Side-chain changes in a minibinder for a hemerythrin-like protein

The target was a hemerythrin-like domain-containing protein from Methylovorus sp. MM2: MGHDLSETHPAKYLMGNHELVKELFKEYGILADRNVTEGKMLVANQICAELTVHTEAEEALIYPLAETVINNETVLKEAKVMHLSAGDLIAQIQSMDPEDPLLDAKVFVLGKYIEYCFTQEERRVLPTILETSAVVELGIELKAREAALLNSLSDADGSTGPKKLKAATAKMIKH

The starting design was a helical minibinder of 64 residues: ELERLKREIRRIYEALAALGTPEARFFAEQARRLLEVKDREGLPDDDFERLVRIMSMALEVMSA

Modelled complex:
Amino acid sequence: MGHDLSETHPAKYLMGNHELVKELFKEYGILADRNVTEGKMLVANQICAELTVHTEAEEALIYPLAETVINNETVLKEAKVMHLSAGDLIAQIQSMDPEDPLLDAKVFVLGKYIEYCFTQEERRVLPTILETSAVVELGIELKAREAALLNSLSDADGSTGPKKLKAATAKMIKH
Amino acid sequence: ELERLKREIRRIYEALAALGTPEARFFAEQARRLLEVKDREGLPDDDFERLVRIMSMALEVMSA
């Protein structure tokens, strides 16, 4: 099957999203080191929203398909635990005062954990998924799901939804 | 320079808003907040420049 999957498959969208998230973590670290508190909290909010939406969409669309085509329960169980652990850190970060002495450390640890999670997913899950005949439809559904989740965080009257984001993360941790 | 970056983030805001999708609206709100933080002088110029670049990247992802 094609060697340049990034051009016509959901790989392009997923890799773009993974790259954006990695850049957000890098920027958080720079802002935290410079004591730019308003800037780092803006970035932290975006990190939490992106990860919550991305992980939920993957659990809804990617991992059910992976279960049918990847005959390795260990890979799938490890991915589930990684998503739960990341969700727990996200929920903690969302509850923290900007001046909490552990905030920057928790964001750093989440960032390293997410890099590992993305690497494992890209190595052990996505290659098989991207070879299926349904891959174009999957990419369309993934983008639509993430869009719908992001919209639900912003609620109907246009206000930002920090409470809604906390609730979405809490649901992710329950499973 | 600073005025060029402010023009750029406003352009990114308008492009995201013009996409008309819920996800683009979320990122448009983030771009608007970035400019507000900068206008309050809550963000050094170098940090603002990097964040404008990240918002440009977000626009690119949303446009794919």
């Amino acid at each position: 099957m094609g060697h340049d999957l990034s051009e016509t498959h959901p790989a392009k969208y997923l890799m773009g999203n993974h790259e954006l998230v990695k850049e957000l973590f890098k920027e958080y670290g720079i802002l935290a080191d410079r004591n730019v508190t308003e800037g780092k909290m803006l970035v932290a909010n975006q990190i939490c929203a992106e990860l919550t939406v991305h992980t939920e969409a993957e659990e809804a669309l990617i991992y059910p398909l992976a279960e049918t085509v990847i005959n390795n329960e260990t890979v799938l169980k490890e991915a589930k635990v990684m998503h739960l652990s990341a969700g727990d850190l996200i929920a903690q970060i969302q509850s923290m005062d900007p001046e909490d002495p552990l905030l920057d450390a928790k964001v750093f640890v989440l960032g390293k954990y997410i890099e590992y999670c993305f690497t494992q997913e890209e190595r052990r899950v996505l290659p098989t998924i991207l070879e299926t005949s349904a891959v174009v439809e999957l990419g369309i559904e993934l983008k639509a799901r993430e869009a719908a989740l992001l919209n639900s965080l912003s609620d109907a009257d246009g206000s930002t939804g920090p409470k809604k984001l906390k609730a979405a993360t809490a649901k992710m941790i329950k499973h | 320079e600073l005025e060029r970056l402010k023009r750029e983030i406003r352009r990114i805001y308008e492009a995201l808003a013009a996409l008309g999708t819920p996800e683009a609206r979320f990122f448009a709100e983030q771009a608007r907040r970035l400019l507000e933080v900068k206008d309050r002088e809550g963000l050094p110029d170098d940090d603002f420049e990097r964040l404008v670049r990240i918002m440009s990247m977000a626009l690119e992802v949303m446009s794919a």

The site was a largely helical surface on which the target's hydrophobic L20, L24, L42 and L150 lay among charged residues such as E27, R34, E38, E50 and E146. The binder met it mainly with its second and third helices. All structures and binding outcomes here are predictions, with no affinity measurements behind them. Each design was compared with the baseline, the best design up to that point.

The mutation D47E, in the binder's third helix, was predicted to weaken binding. D47 had formed a salt bridge with target R34 and rested against L31, close to the like charge of E27. Glutamate keeps the charge and adds a methylene, but the complex could not be modelled with confidence, leaving the cause uncertain.

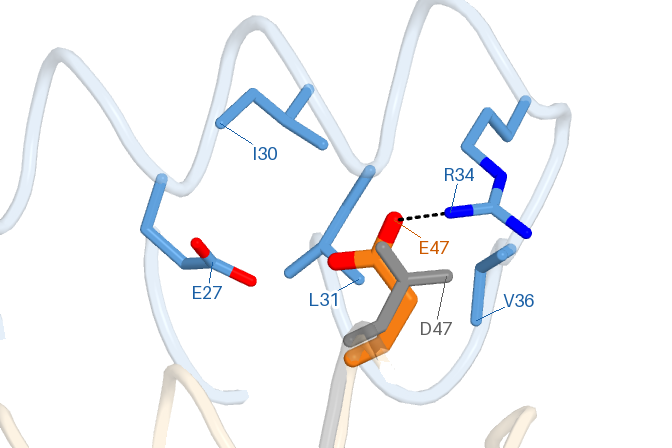
D47E is shown near target E27, L31 and R34, with the old side chain gray, the new one orange and target residues blue. Dashes in these pictures mark polar contacts in a single prediction; some don't hold up in repeat predictions, and the text doesn't count them.

With F26N, in the second helix, computed binding went up. The phenylalanine had packed against target A49 and L150, whereas asparagine only grazed A49 and V53. Reduced contact does not readily explain a gain, although a smaller, polar residue may have been easier to accommodate. F26N entered the baseline.

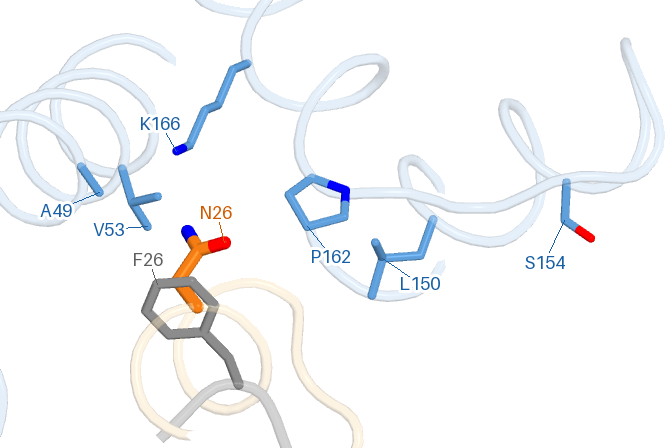
F26N is shown near target A49, V53 and L150.

D47F made the modelled interaction much weaker, and no reliable pose emerged. A phenyl ring cannot replace the aspartate's salt bridge to target R34, so the lost charge or the added bulk may have been responsible.

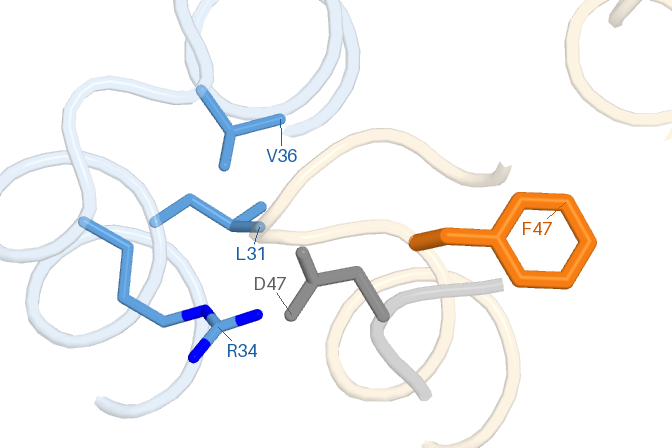
D47F, laid onto the earlier design's pose, is shown near target L31, R34 and V36.

E23R was predicted to strengthen binding greatly. The binder's glutamate, in the second helix, had touched target V53 while lying near the like charge of E146. Arginine formed salt bridges with both E50 and E146, hydrogen-bonded to Y13 and N17, and packed against L150. Turning repulsion into attraction was the likely source of the gain. Nearby, binder N26 acquired hydrogen bonds to target Q46 and the backbone of G158. The mutation was carried forward.

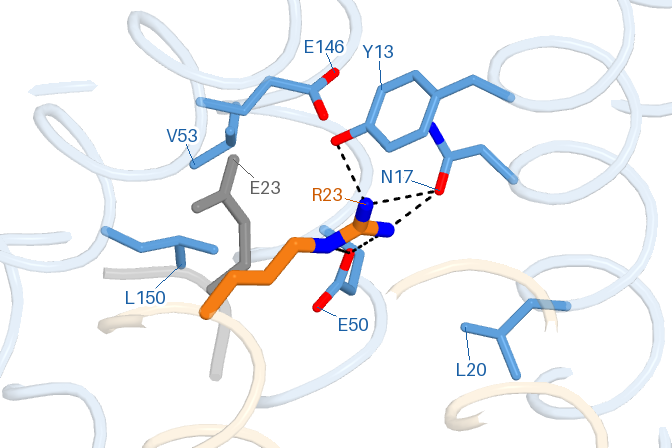
E23R is shown among target Y13, N17, E50, E146 and L150.

When N26Y and D47F were made together, computed binding went down sharply. They removed the asparagine that hydrogen-bonded to target Q46, G158 and T160, along with the aspartate that paired with R34, and the resulting pose was too uncertain to interpret. Since D47F had already been costly alone, the loss could not be assigned to the tyrosine.

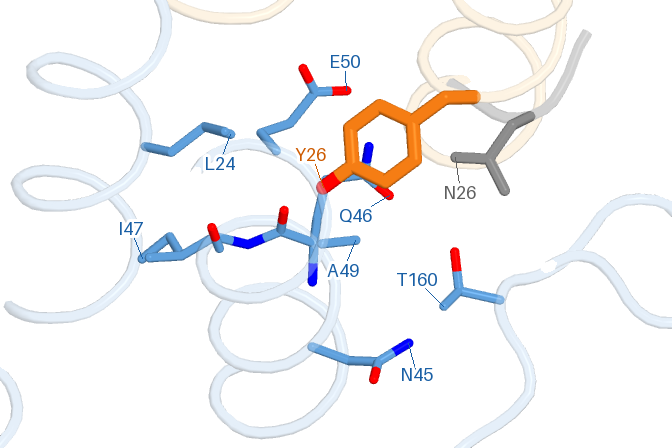
N26Y, laid onto the earlier design's pose, is shown near target Q46, A49, E50 and T160.

The pair R23K and N26T made the modelled interaction stronger. Lysine kept the salt bridges to target E50 and E146 and the hydrogen bond to N17, and packed against Y13 where arginine had hydrogen-bonded to it. Threonine gave up the asparagine's hydrogen bonds and merely brushed G158 and T160, while binder R25 regained a hydrogen bond to target N151. Neither mutation could be credited separately, and both joined the baseline.

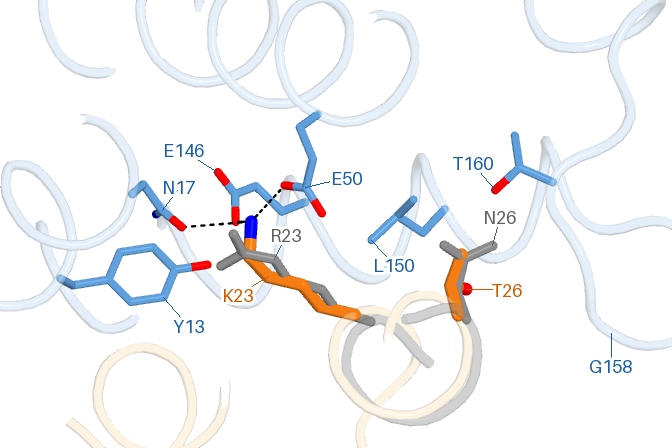
R23K and N26T are shown with target Y13, N17, E50, E146, G158 and T160.

On this baseline, D47E left computed binding about the same. Like aspartate, glutamate paired with target R34 while remaining near E27. The contrast with its earlier result suggested that tolerance of the longer acid depended on the rest of the interface. D47 was retained.

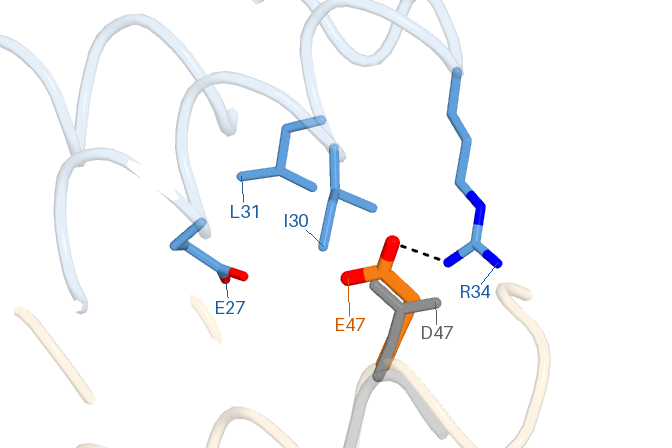
D47E is shown beside target E27, I30, L31 and R34.

T26S was predicted to weaken binding greatly. Threonine had only skimmed target G158 and T160, and serine was similarly marginal against Q46 and T160. Farther along the helix, binder L34 lost its packing on target E27 and G39. The missing methyl group may have altered how the helix sat, but the direct contacts did not explain so large an effect.

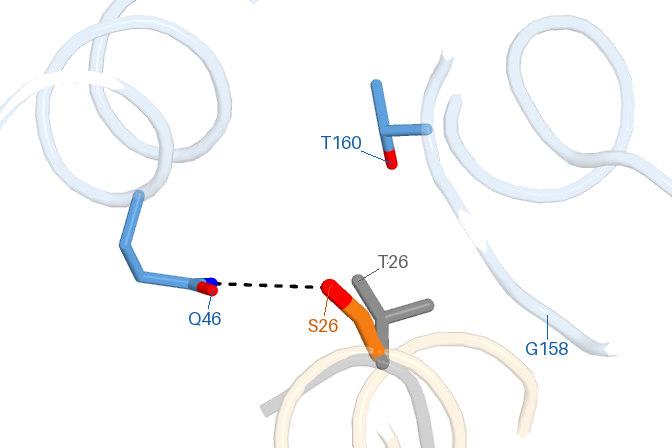
T26S is shown near target Q46, G158 and T160.

Computed binding went down with I54V, in the third helix. Both side chains packed against target E27, but valine is a carbon smaller and may have filled the space less well. Binder L34 again lost contact with target E27 and G39.

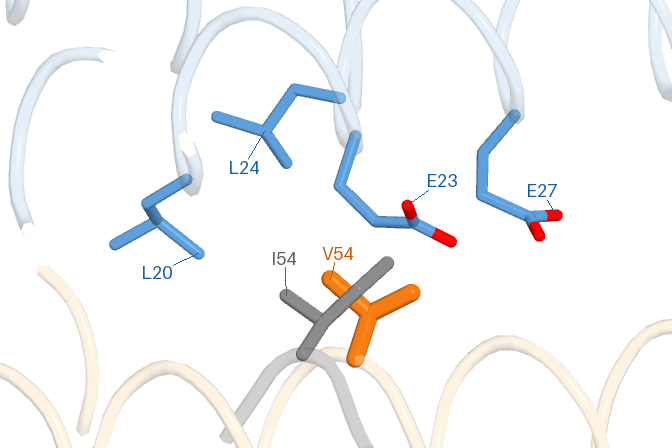
I54V is shown facing target L20, E23, L24 and E27.

With R40H, the modelled interaction became much weaker. The arginine, at the end of the second helix, had formed a salt bridge with target E38, whereas histidine made no lasting contact. Being shorter and mostly uncharged at neutral pH, it probably could not sustain the ion pair.

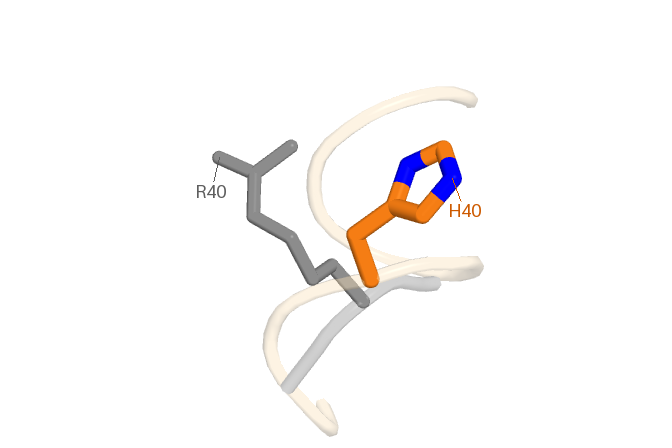
R40H is shown with the old binder laid onto the new pose and no target residue close enough to be drawn.

Combining R33I with P44Y drove computed binding far down. R33 had lain against target L42, while isoleucine touched E38 instead. In the binder's loop, tyrosine packed on target R34 as proline had. The whole pose shifted, and binder R25 lost its hydrogen bond to target N151. A branched residue in the helix or the loss of a rigid proline could each have disturbed the fit.

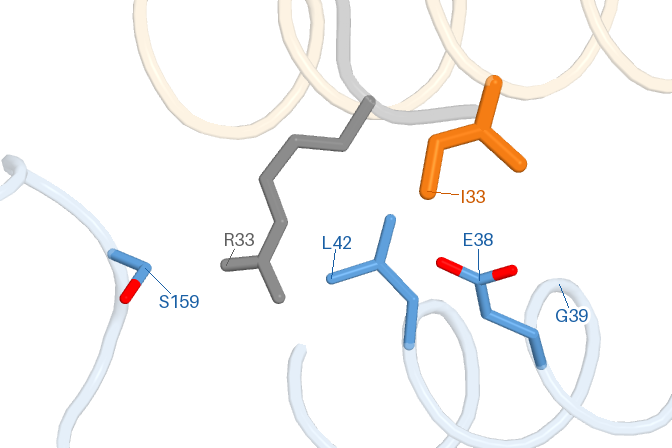
R33I is shown near target E38, G39, L42 and S159.

Q30V and R33K together left the modelled interaction essentially unchanged. Valine packed against target Q46 as glutamine had, and lysine took over the arginine's contact with L42. This suggested that these contacts relied more on side-chain carbons than on particular polar groups. The baseline stayed as it was.

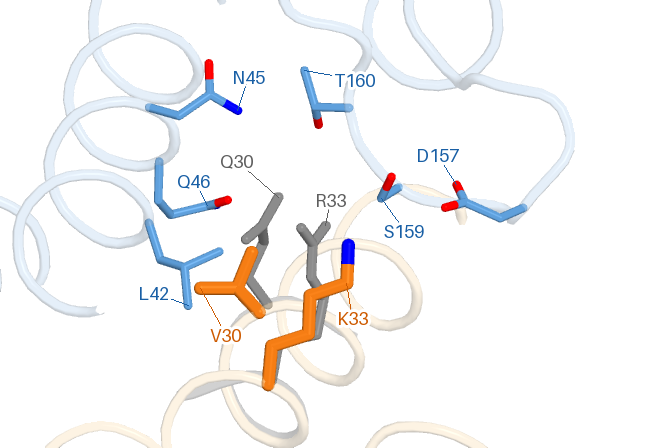
Q30V and R33K are shown near target L42, N45 and Q46.

A28G was predicted to weaken binding. Neither residue made steady contact with the target, so the effect was presumably indirect. Glycine favors helices less than alanine does and may have loosened the second helix, whose L34 lost its packing on target E27 and G39.

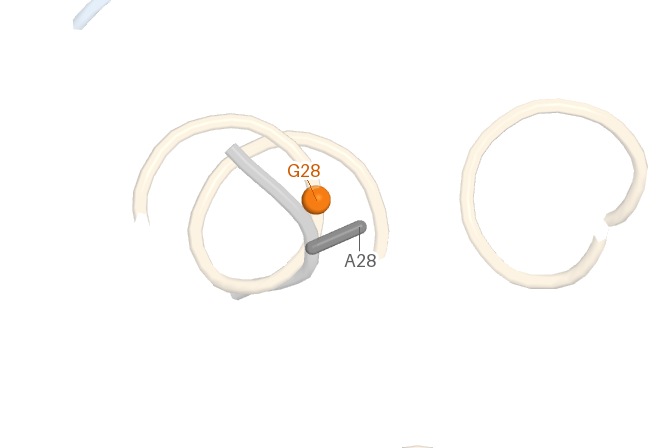
A28G is shown with no target residue close enough to be drawn.

For E60N, in the third helix, computed binding went down. Neither side chain held a persistent contact with the target, so the interface offered no direct explanation. Asparagine's lower helix propensity, or the loss of a negative charge in the vicinity of target K12, may have contributed.

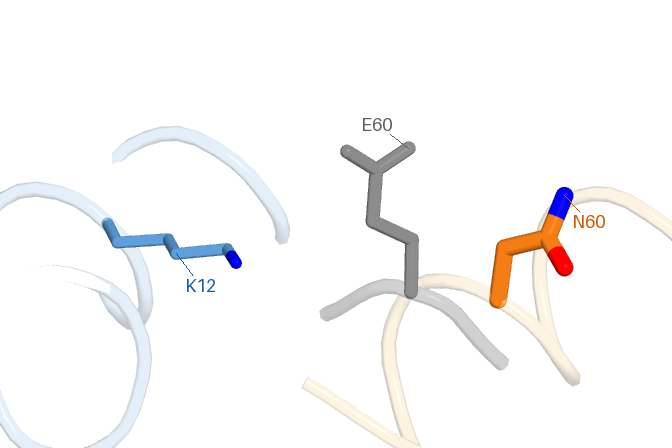
E60N is shown near target K12.

K23R with T26Y produced no appreciable change in computed binding. Arginine preserved the salt bridges to target E50 and E146, and tyrosine packed against Q46, A49, L150 and T160, far more extensively than threonine had. However, binder R25 lost its hydrogen bond to target N151, and L34 its contact with V43. An aromatic ring could thus be accommodated at position 26, though the pair brought no net benefit and was not kept.

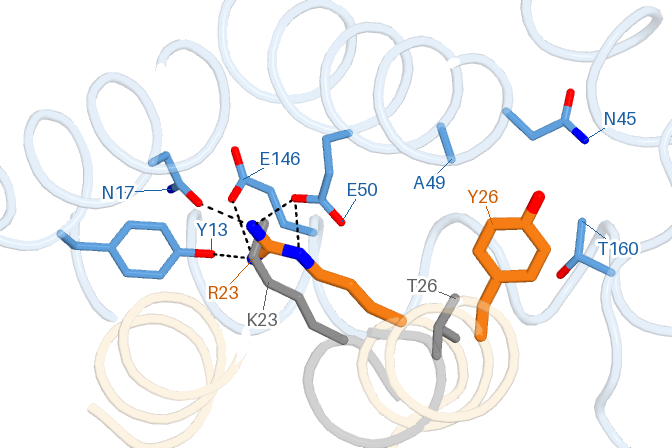
K23R and T26Y are shown with target Y13, N17, A49, E50, E146 and T160.

F27V made the modelled interaction much weaker. The phenylalanine had reached from the second helix to target L20 and Q46, whereas valine made only glancing contact with E50, and the pose shifted. The large ring had probably helped to seat the binder across the site.

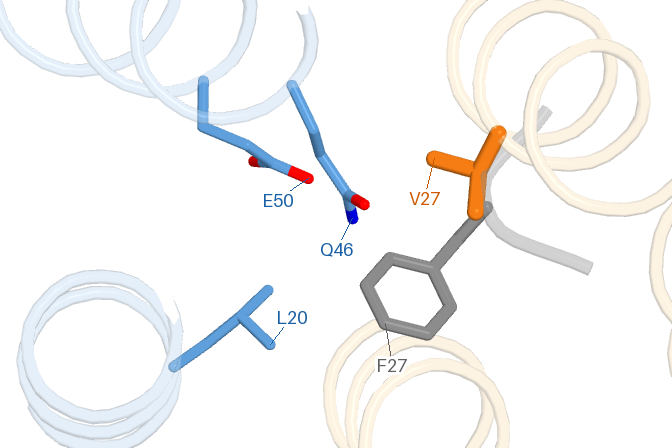
F27V is shown near target L20, Q46 and E50.

The best design overall differed from the start by E23K and F26T. It had a confidently modelled interface and was predicted to bind much more strongly than the starting design: ELERLKREIRRIYEALAALGTPKARTFAEQARRLLEVKDREGLPDDDFERLVRIMSMALEVMSA

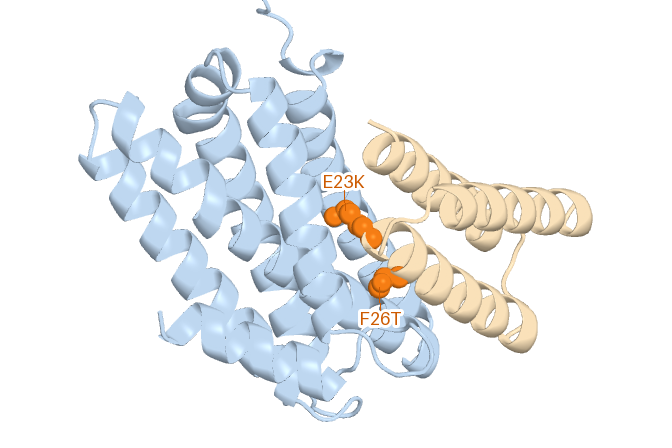
The final complex is shown with the target pale blue, the binder pale orange and the side chains that differ from the start as orange spheres.

Against this target, the predictions favored a long, positively charged side chain, lysine or arginine, at binder position 23, facing target E50 and E146. They also favored arginine at 40 to pair with target E38, and an acid at 47 to pair with target R34, with aspartate the more dependable choice. For packing, they preferred the large ring of F27 against target L20 and Q46, and isoleucine over valine at 54. Binder L34, M57, A58 and V61 supplied further packing but were never varied. Position 26 followed no simple size rule: threonine served in the best design, asparagine improved on phenylalanine, and tyrosine was tolerated alongside R23, yet serine fared poorly. The predictions argued against an acid at 23, losing the charge at 40 or 47, shrinking 27 or 54, and combining R33I with P44Y. They also disfavored helix-weakening residues at 28 and 60, even though those positions made no steady contact with the target.